Engineer: How does an antibody grip a patch of hydrophobic strand residues bordered by both arginines and aspartates? That is the problem at this site on a MoaD family protein from Acidilobus.

The target is: MRVTVLFGGQLAEAAGVHREELELPEGSSLADLLGELGRIHGPRLTSAMAGRVLVLVNGRSAEPSRAGEVRLSDGDFISILPPVSGGLT

The starting antibody Fv is: VH: QVQLQQSGPRLVRPSQTLSLTCAISGDSISRRNSEWSWIRQSPSRGLEWLGRTTWRGRWEDDYAVSVKSRITVNPDTSRNQFTLQLNSVTPEDTALYYCARVLNLGGKPRFAFAYWGQGTLVTVSS VL: QSALTQPASVSGSPGQSITISCTGTSSDVGFYDFVSWYQQHPDKAPKVLLYEVSERPSGVSSRFSGSKSGNTASLTISGLQAEDQADYHCSSIDIFMRWVFGGGTKLTVL

Computed backbone of the complex, before any changes:
């Protein structure tokens, strides 16, 4: 399956891109995706993500600590941003 | 080519439920990563997105914050159609209602409404 | 976020070029490249002109072009024709994947 990852703010700087597509095995979890991103982008991204981040799957908030419980589907959009203050989620 | 045909009542009384149907021809409603939306238009607010249902191996629904307590968008794969239900309507729900589909190229959404129904003008009045 | 900001009206003469702006925020127009533009003639449904800022669907004239800088997207119509007289709407996706529209722009061709 193929998913699209979108990075915001300093996470885009850490990843070196705003957007990328990844191929994952069918039935992969959000945890599998986050692990693959760490493998591709290395310590710069994993250090930036070690702090508090907002992770959205198709616009819906997902807890990074429960990422293994979040199953992904082909065509999903995953956004990874710094925390948003002031009132959207 | 994909065509969207709307049906439903044109007059609804306050506090009742507005129900509209959008029938699809030329493609399956369950085409991979397809998104099916309801949008309304009024002179005072212009175009306003209300909500969608999306096929991602299961149906996923997302609603605009302004209506999320009152709206349901339901797919019906057996009839190749989807519906809008908007509960507890007021005169401020008077608008021209459209169903629409997001452009989808090779199973990938392109985030623009490429297909629109003909529109249904719904008046909410006592 | 609320509606994207468009000018209420613009005008031009046949053969000229005009530009319509669409201003949002860093949480919508400025965040993704998912800006789209629609033409709407009276009593007709909107018709998509552009998606992903600058991409034209099949069958849309190359006279329609798009760009984006920061939180502002632009639609440019070159070689204005009488049939270009219509309402024009922009739309974007916000960071939560929700749709937002501009207030619309009435184009008059003089």
């Amino acid at each position: 399956m193929r998913v699209t990852v979108l990075f915001g703010g300093q996470l885009a700087e850490a990843a070196g891109v705003h957007r990328e597509e990844l191929e994952l095995p069918e039935g992969s979890s959000l945890a599998d995706l986050l692990g693959e991103l760490g493998r591709i982008h290395g310590p710069r991204l994993t250090s930036a993500m070690a702090g508090r981040v907002l992770v959205l799957v198709n616009g819906r908030s997902a807890e990074p600590s429960r990422a293994g419980e979040v199953r992904l589907s082909d065509g999903d959009f995953i956004s990874i941003l710094p925390p948003v203050s002031g009132g959207l989620t | 080519q994909v065509q969207l045909q709307q049906s439903g009542p044109r007059l609804v009384r306050p506090s009742q439920t507005l129900s509209l149907t959008c029938a699809i021809s030329g493609d399956s409603i369950s085409r991979r990563n397809s998104e099916w939306s309801w949008i309304r238009q009024s002179p005072s607010r212009g175009l306003e997105w209300l909500g969608r249902t999306t096929w991602r191996g299961r149906w996923e629904d997302d609603y605009a914050v302004s209506v999320k307590s009152r709206i349901t968008v339901n797919p019906d794969t057996s009839r190749n159609q989807f519906t809008l239900q908007l509960n507890s309507v007021t005169p401020e729900d008077t608008a021209l209602y459209y169903c629409a589909r997001v452009l989808n190229l090779g199973g990938k959404p392109r985030f623009a409404f490429a297909y629109w129904g003909q529109g249904t003008l719904v008046t909410v009045s006592s | 976020q609320s509606a994207l900001t468009q000018p209420a009206s613009v005008s031009g003469s046949p053969g000229q070029s005009i530009t319509i702006s669409c201003t949002g925020t860093s949480s919508d127009v400025g965040f993704y490249d998912f800006v789209s533009w629609y033409q709407q003639h009276p009593d007709k449904a909107p018709k998509v002109l552009l998606y992903e800022v600058s991409e034209r669907p099949s069958g849309v004239s190359s006279r329609f072009s798009g760009s984006k800088s920061g939180n502002t997207a632009s639609l440019t119509i070159s070689g204005l024709q009488a049939e270009d007289q219509a309402d024009y709407h922009c739309s974007s996706i916000d960071i939560f994947m929700r749709w937002v529209f501009g207030g619309g722009t009435k184009l008059t061709v003089l």

Analyst: It has to cover the nonpolar surface while accommodating charges of both signs. All structures and binding effects here are model predictions, and experiments might show something different. HC and LC mark the antibody's heavy and light chains, each numbered sequentially; residues without a chain label belong to the target.

Engineer: The first step pairs HC Arg56 to Leu with LC Phe96 to Leu. The arginine lies against Asn58 and forms a salt bridge with Asp76, while the phenylalanine touches Leu56, Leu88 and Thr89. What happens?

Analyst: Computed binding goes down sharply. The variant cannot be placed reliably on the target, so its contacts are unknown. Losing the charge, the ring or both could be responsible.

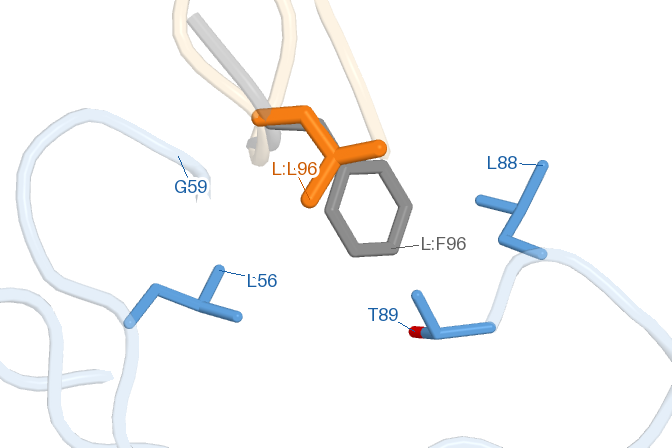
LC Phe96 to Leu, overlaid on the earlier pose near Leu56, Leu88 and Thr89, with the old side chain gray, the new one orange and target residues blue. These views use one predicted model apiece and draw its polar contacts as dashes; the discussion ignores those that don't recur across predictions.

Engineer: What about HC Arg32 to Lys with LC Met97 to Leu? The arginine pairs with Asp74, and the methionine rests on Asn58, Gly59 and Phe77.

Analyst: Predicted binding is essentially unchanged, so the starting design remains the current lead. Both replacements keep those partners, which may explain the tie. Elsewhere, HC Pro109 gains contact with Phe77, while HC Glu60 and HC Asp62 lose their salt bridges to Arg60.

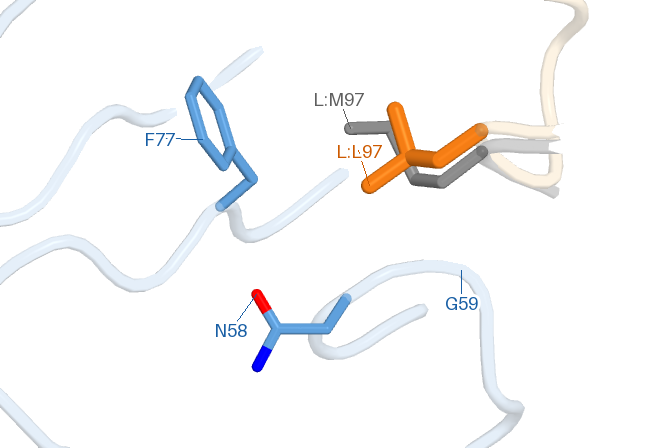
LC Met97 to Leu beside Asn58, Gly59 and Phe77.

Engineer: And LC Met97 to Phe alone, against those same three neighbors?

Analyst: That is predicted to improve binding, and it becomes the current lead. The ring, in the third LC binding loop, keeps all three contacts and adds Leu6. Broader hydrophobic coverage probably outweighs the accompanying loss of the salt bridge between HC Arg56 and Asp76.

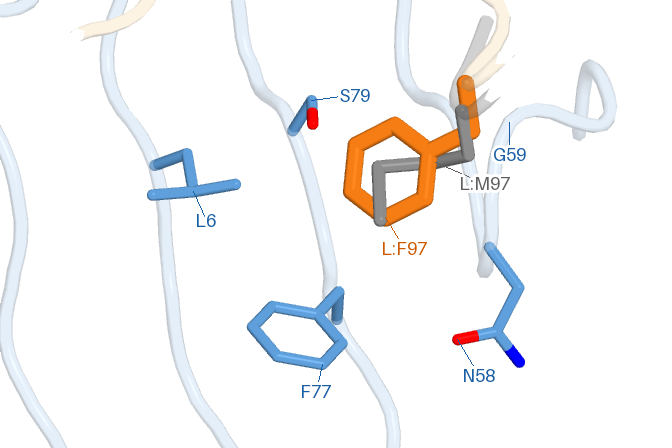
LC Met97 to Phe among Leu6, Asn58, Gly59 and Phe77.

Engineer: HC Arg56, in the second HC loop, now just leans on Asn58. How does HC Arg56 to Lys fare?

Analyst: Predicted binding is reduced, so arginine stays. Lysine forms a salt bridge with Asp76 but gives up the packing against Asn58. Positive charge alone apparently cannot replace arginine's longer, flat-ended side chain.

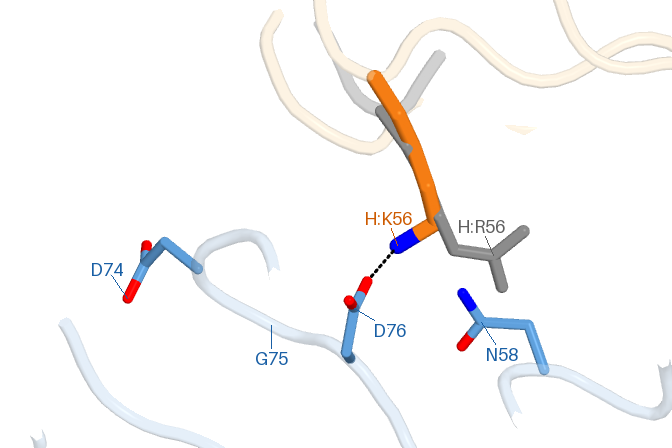
HC Arg56 to Lys near Asn58 and Asp76.

Engineer: LC Ile95 sits against Leu81 and Val84. What does LC Ile95 to Val do?

Analyst: Computed binding goes down, and the mutation is dropped. Valine only grazes Leu56, Gly59 and Leu81. With one carbon fewer, it seems too short to fit snugly on this nonpolar surface.

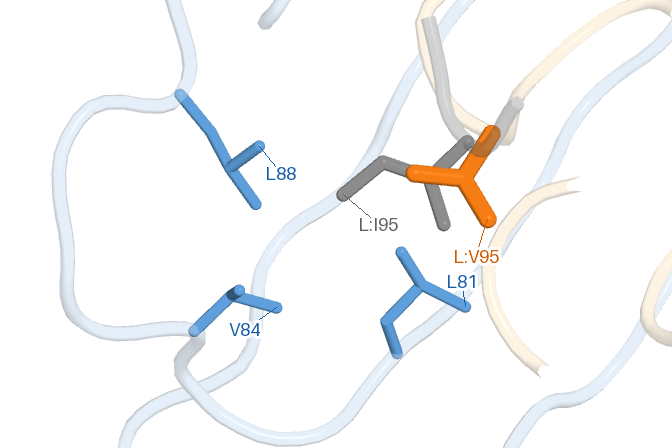
LC Ile95 to Val with Leu81, Val84 and Leu88.

Engineer: Next is LC Phe97 to Gln, replacing the ring that spans Leu6, Asn58, Gly59 and Phe77.

Analyst: This is predicted to impair binding, so the current lead holds. Glutamine keeps Asn58 and Gly59 but loses Leu6 and Phe77, which a polar amide probably suits poorly. HC Arg56 regains its salt bridge to Asp76 without making up the difference.

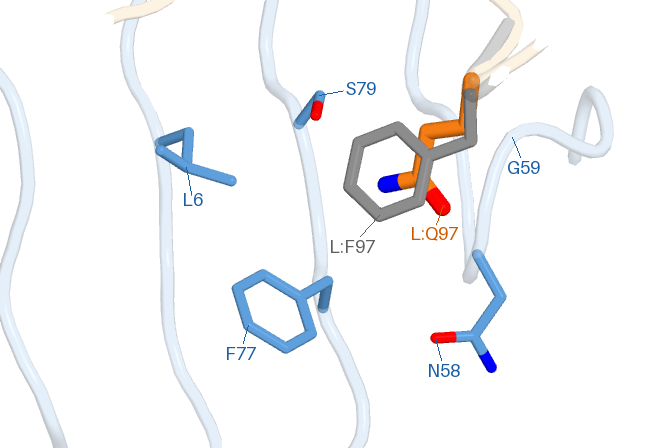
LC Phe97 to Gln beside Leu6, Asn58, Gly59 and Phe77.

Engineer: Suppose HC Phe111 to Leu comes with LC Phe97 to His. Both original rings touch Phe77, and the LC one also meets Leu6, Asn58 and Gly59.

Analyst: Predicted binding is greatly reduced, and neither mutation is kept. HC Leu111 makes no lasting target contact, while LC His97 loses Leu6 and retains the other three. Thinner hydrophobic coverage is a plausible cause, though this step cannot apportion the loss.

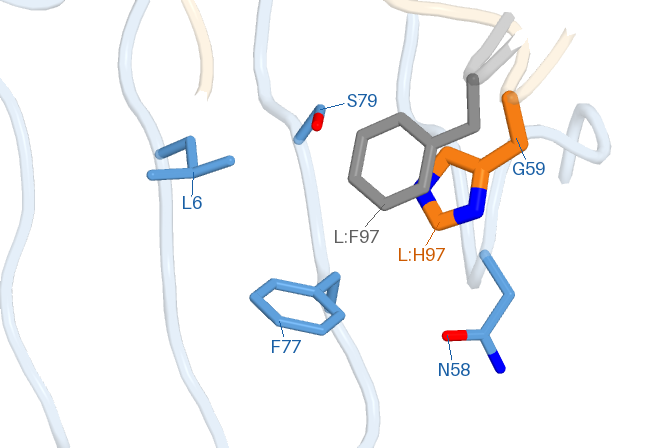
LC Phe97 to His near Leu6, Asn58, Gly59 and Phe77.

Engineer: HC Asp61 makes a backbone hydrogen bond to Arg60. What comes of HC Asp61 to Gly?

Analyst: Computed binding stays about level, and the current lead keeps aspartate. Glycine makes the same backbone bond, suggesting that the side chain adds little.

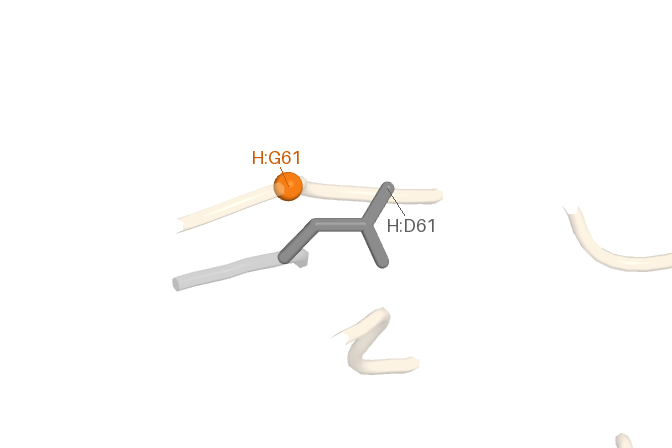
HC Asp61 to Gly, with no target residue close enough to draw.

Engineer: In the third HC loop, HC Arg110 lies close to Arg19. What about HC Arg110 to His?

Analyst: Computed binding goes up, and histidine joins LC Phe97 in the current lead. It has no persistent contact with the target. Because histidine is mostly neutral, the gain likely comes from relieving repulsion between two positive charges.

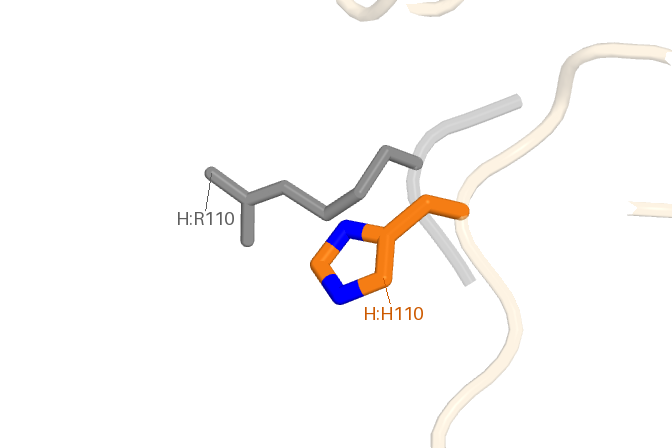
HC Arg110 to His, with no target residue within drawing range.

Engineer: In that same loop, HC Val102 to Thr comes with HC Lys108 to Arg. The valine has no stable target partner, and the lysine forms a salt bridge with Glu21.

Analyst: Predicted binding is improved, and both are carried forward. HC Thr102 has no stable partner either. HC Arg108 pairs with Asp74 instead of Glu21, lies against Arg2 and hydrogen-bonds to that residue's backbone. Arginine's ability to engage several groups at once may explain the gain, but the threonine could also contribute, since neither mutation appears alone.

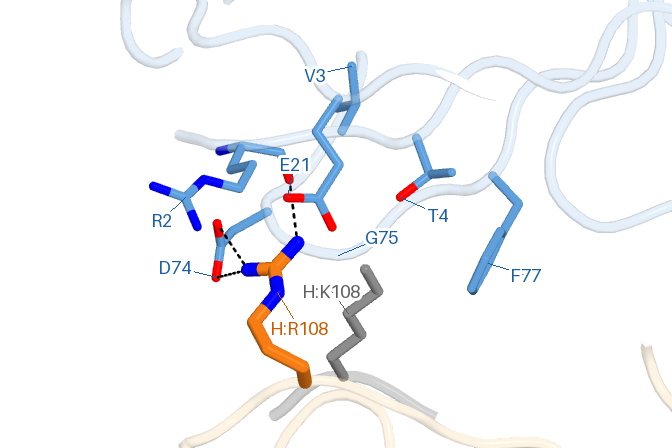
HC Lys108 to Arg among Arg2, Glu21 and Asp74.

Engineer: HC Glu60 rests against Arg60 and pairs with its charge. How does HC Glu60 to Gln compare?

Analyst: It leaves predicted binding about the same, so glutamate remains. Glutamine still touches Arg60 and adds a hydrogen bond to the backbone of Asn58, which may offset the missing salt bridge.

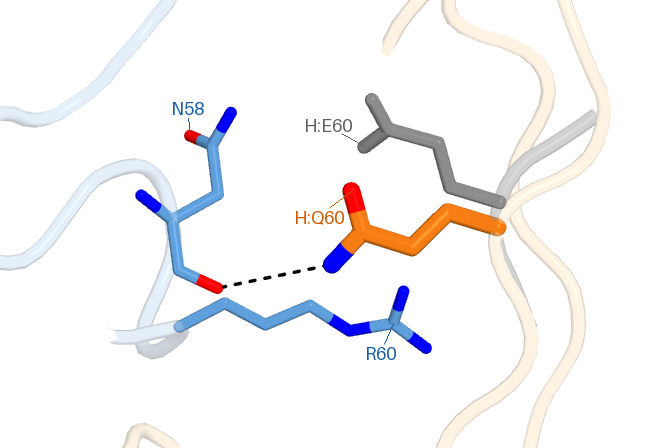
HC Glu60 to Gln beside Asn58 and Arg60.

Engineer: What does LC Phe97 to His do by itself, where the ring covers Leu6, Asn58, Gly59 and Phe77?

Analyst: It is predicted to impair binding severely and is discarded. Histidine again keeps every partner but Leu6, and LC Phe34 loses Leu6 too. A smaller, more polar ring appears insufficient here, even with HC Phe111 intact.

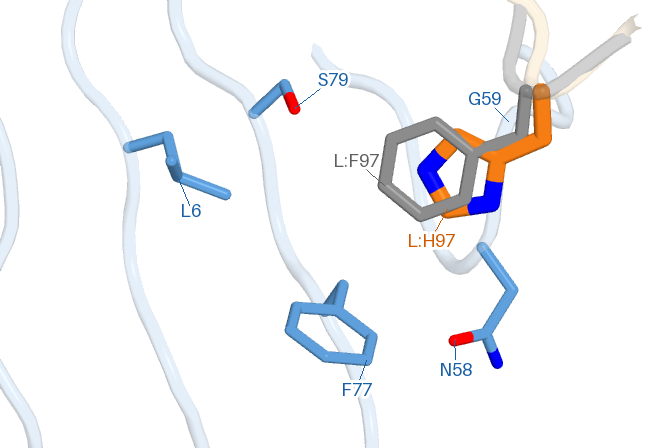
LC Phe97 to His with Leu6, Asn58, Gly59 and Phe77.

Engineer: And LC Phe97 to Met, putting the starting residue in place of the ring that touches those four?

Analyst: Computed binding goes down steeply, so phenylalanine stays. Methionine reaches Asn58, Gly59 and Phe77 but misses Leu6. Arg60 also loses its packing with HC Glu60 and its salt bridge with HC Asp62. Every alternative tried at this position lacks the Leu6 contact, which suggests that shape and reach matter along with hydrophobicity.

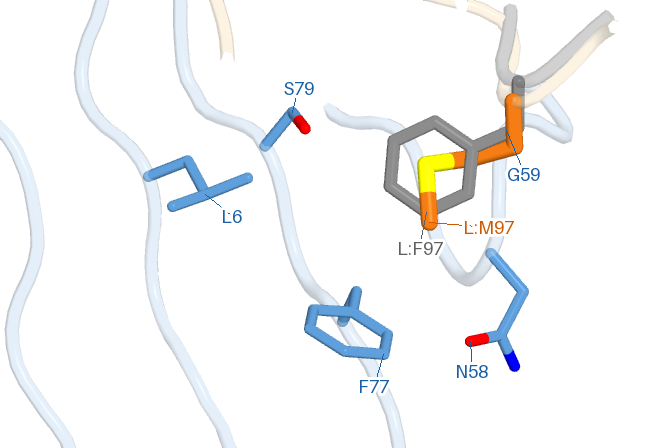
LC Phe97 to Met near Leu6, Asn58, Gly59 and Phe77.

Engineer: Another step combines HC Arg108 to Gly with LC Phe96 to Leu. The arginine engages Arg2 and Asp74, and the phenylalanine now covers Leu56 and Leu88.

Analyst: Predicted binding is much reduced, and the pair is set aside. Glycine has no consistent hold on the target, while leucine touches Leu88 and Thr89 but misses Leu56. Either the lost polar contacts or the smaller hydrophobic side chain could account for it.

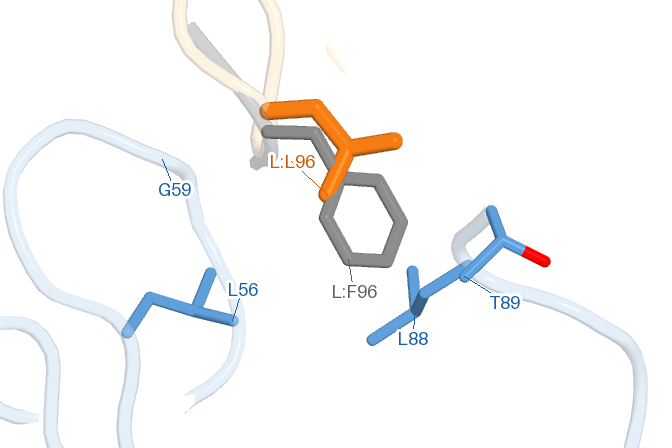
LC Phe96 to Leu beside Leu56, Leu88 and Thr89.

Engineer: What about LC Phe34 to Gln with LC Phe96 to Ile? The former ring, in the first LC loop, contacts Leu6 and Phe77, and the latter Leu56 and Leu88.

Analyst: Together they are predicted to impair binding heavily, so the current lead stands. Glutamine merely brushes Leu6 and Arg19, and isoleucine retains only Leu88. Two hydrophobic areas lose coverage, the likely cause, although each mutation's share is unknown.

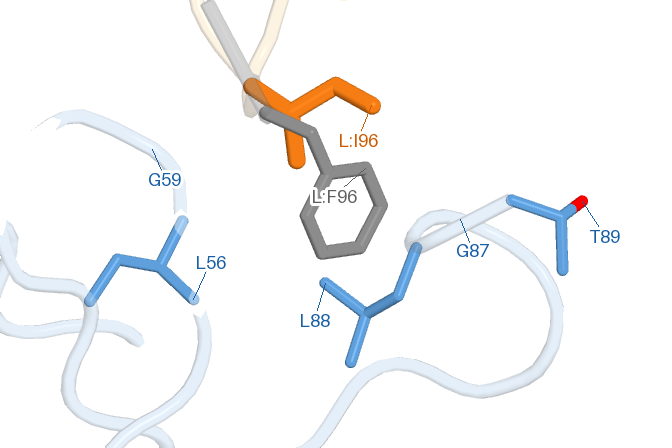
LC Phe96 to Ile near Leu56, Leu88 and Thr89.

Engineer: Which design comes out best overall?

Analyst: The one carrying LC Met97 to Phe, HC Arg110 to His, HC Val102 to Thr and HC Lys108 to Arg. Its predicted binding is greatly improved over the start, and its interface is modelled with confidence.

Its sequence is: VH: QVQLQQSGPRLVRPSQTLSLTCAISGDSISRRNSEWSWIRQSPSRGLEWLGRTTWRGRWEDDYAVSVKSRITVNPDTSRNQFTLQLNSVTPEDTALYYCARTLNLGGRPHFAFAYWGQGTLVTVSS VL: QSALTQPASVSGSPGQSITISCTGTSSDVGFYDFVSWYQQHPDKAPKVLLYEVSERPSGVSSRFSGSKSGNTASLTISGLQAEDQADYHCSSIDIFFRWVFGGGTKLTVL

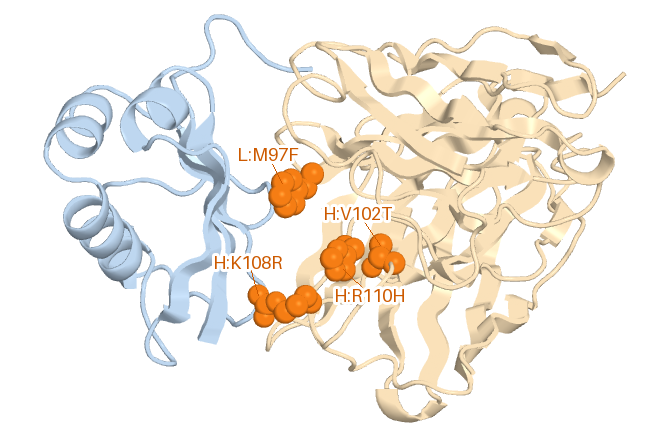
The whole final complex, with the target pale blue, the binder pale orange and side chains that differ from the start as orange spheres.

Engineer: So what does this target want from a binder?

Analyst: The predictions favor large hydrophobic side chains over Leu6, Phe77 and the nearby leucines. The clearest case is LC Phe97, and LC Ile95 is preferred to the shorter valine. LC Phe34, LC Phe96 and HC Phe111 also look worth keeping, though that evidence comes from paired mutations. LC Phe31 on Leu81 and LC Tyr32 on Leu6 and Ser79 extend the patch but are never varied.

Around it, they favor arginines that pack as well as pair charges: HC Arg56 at Asn58 and Asp76 and, less certainly, HC Arg108 at Arg2 and Asp74. HC Glu60 and HC Asp62 face Arg60, although glutamine serves about as well as the glutamate. They disfavor a positive charge beside Arg19, smaller or more polar residues on the hydrophobic patch, and trading close packing for a salt bridge.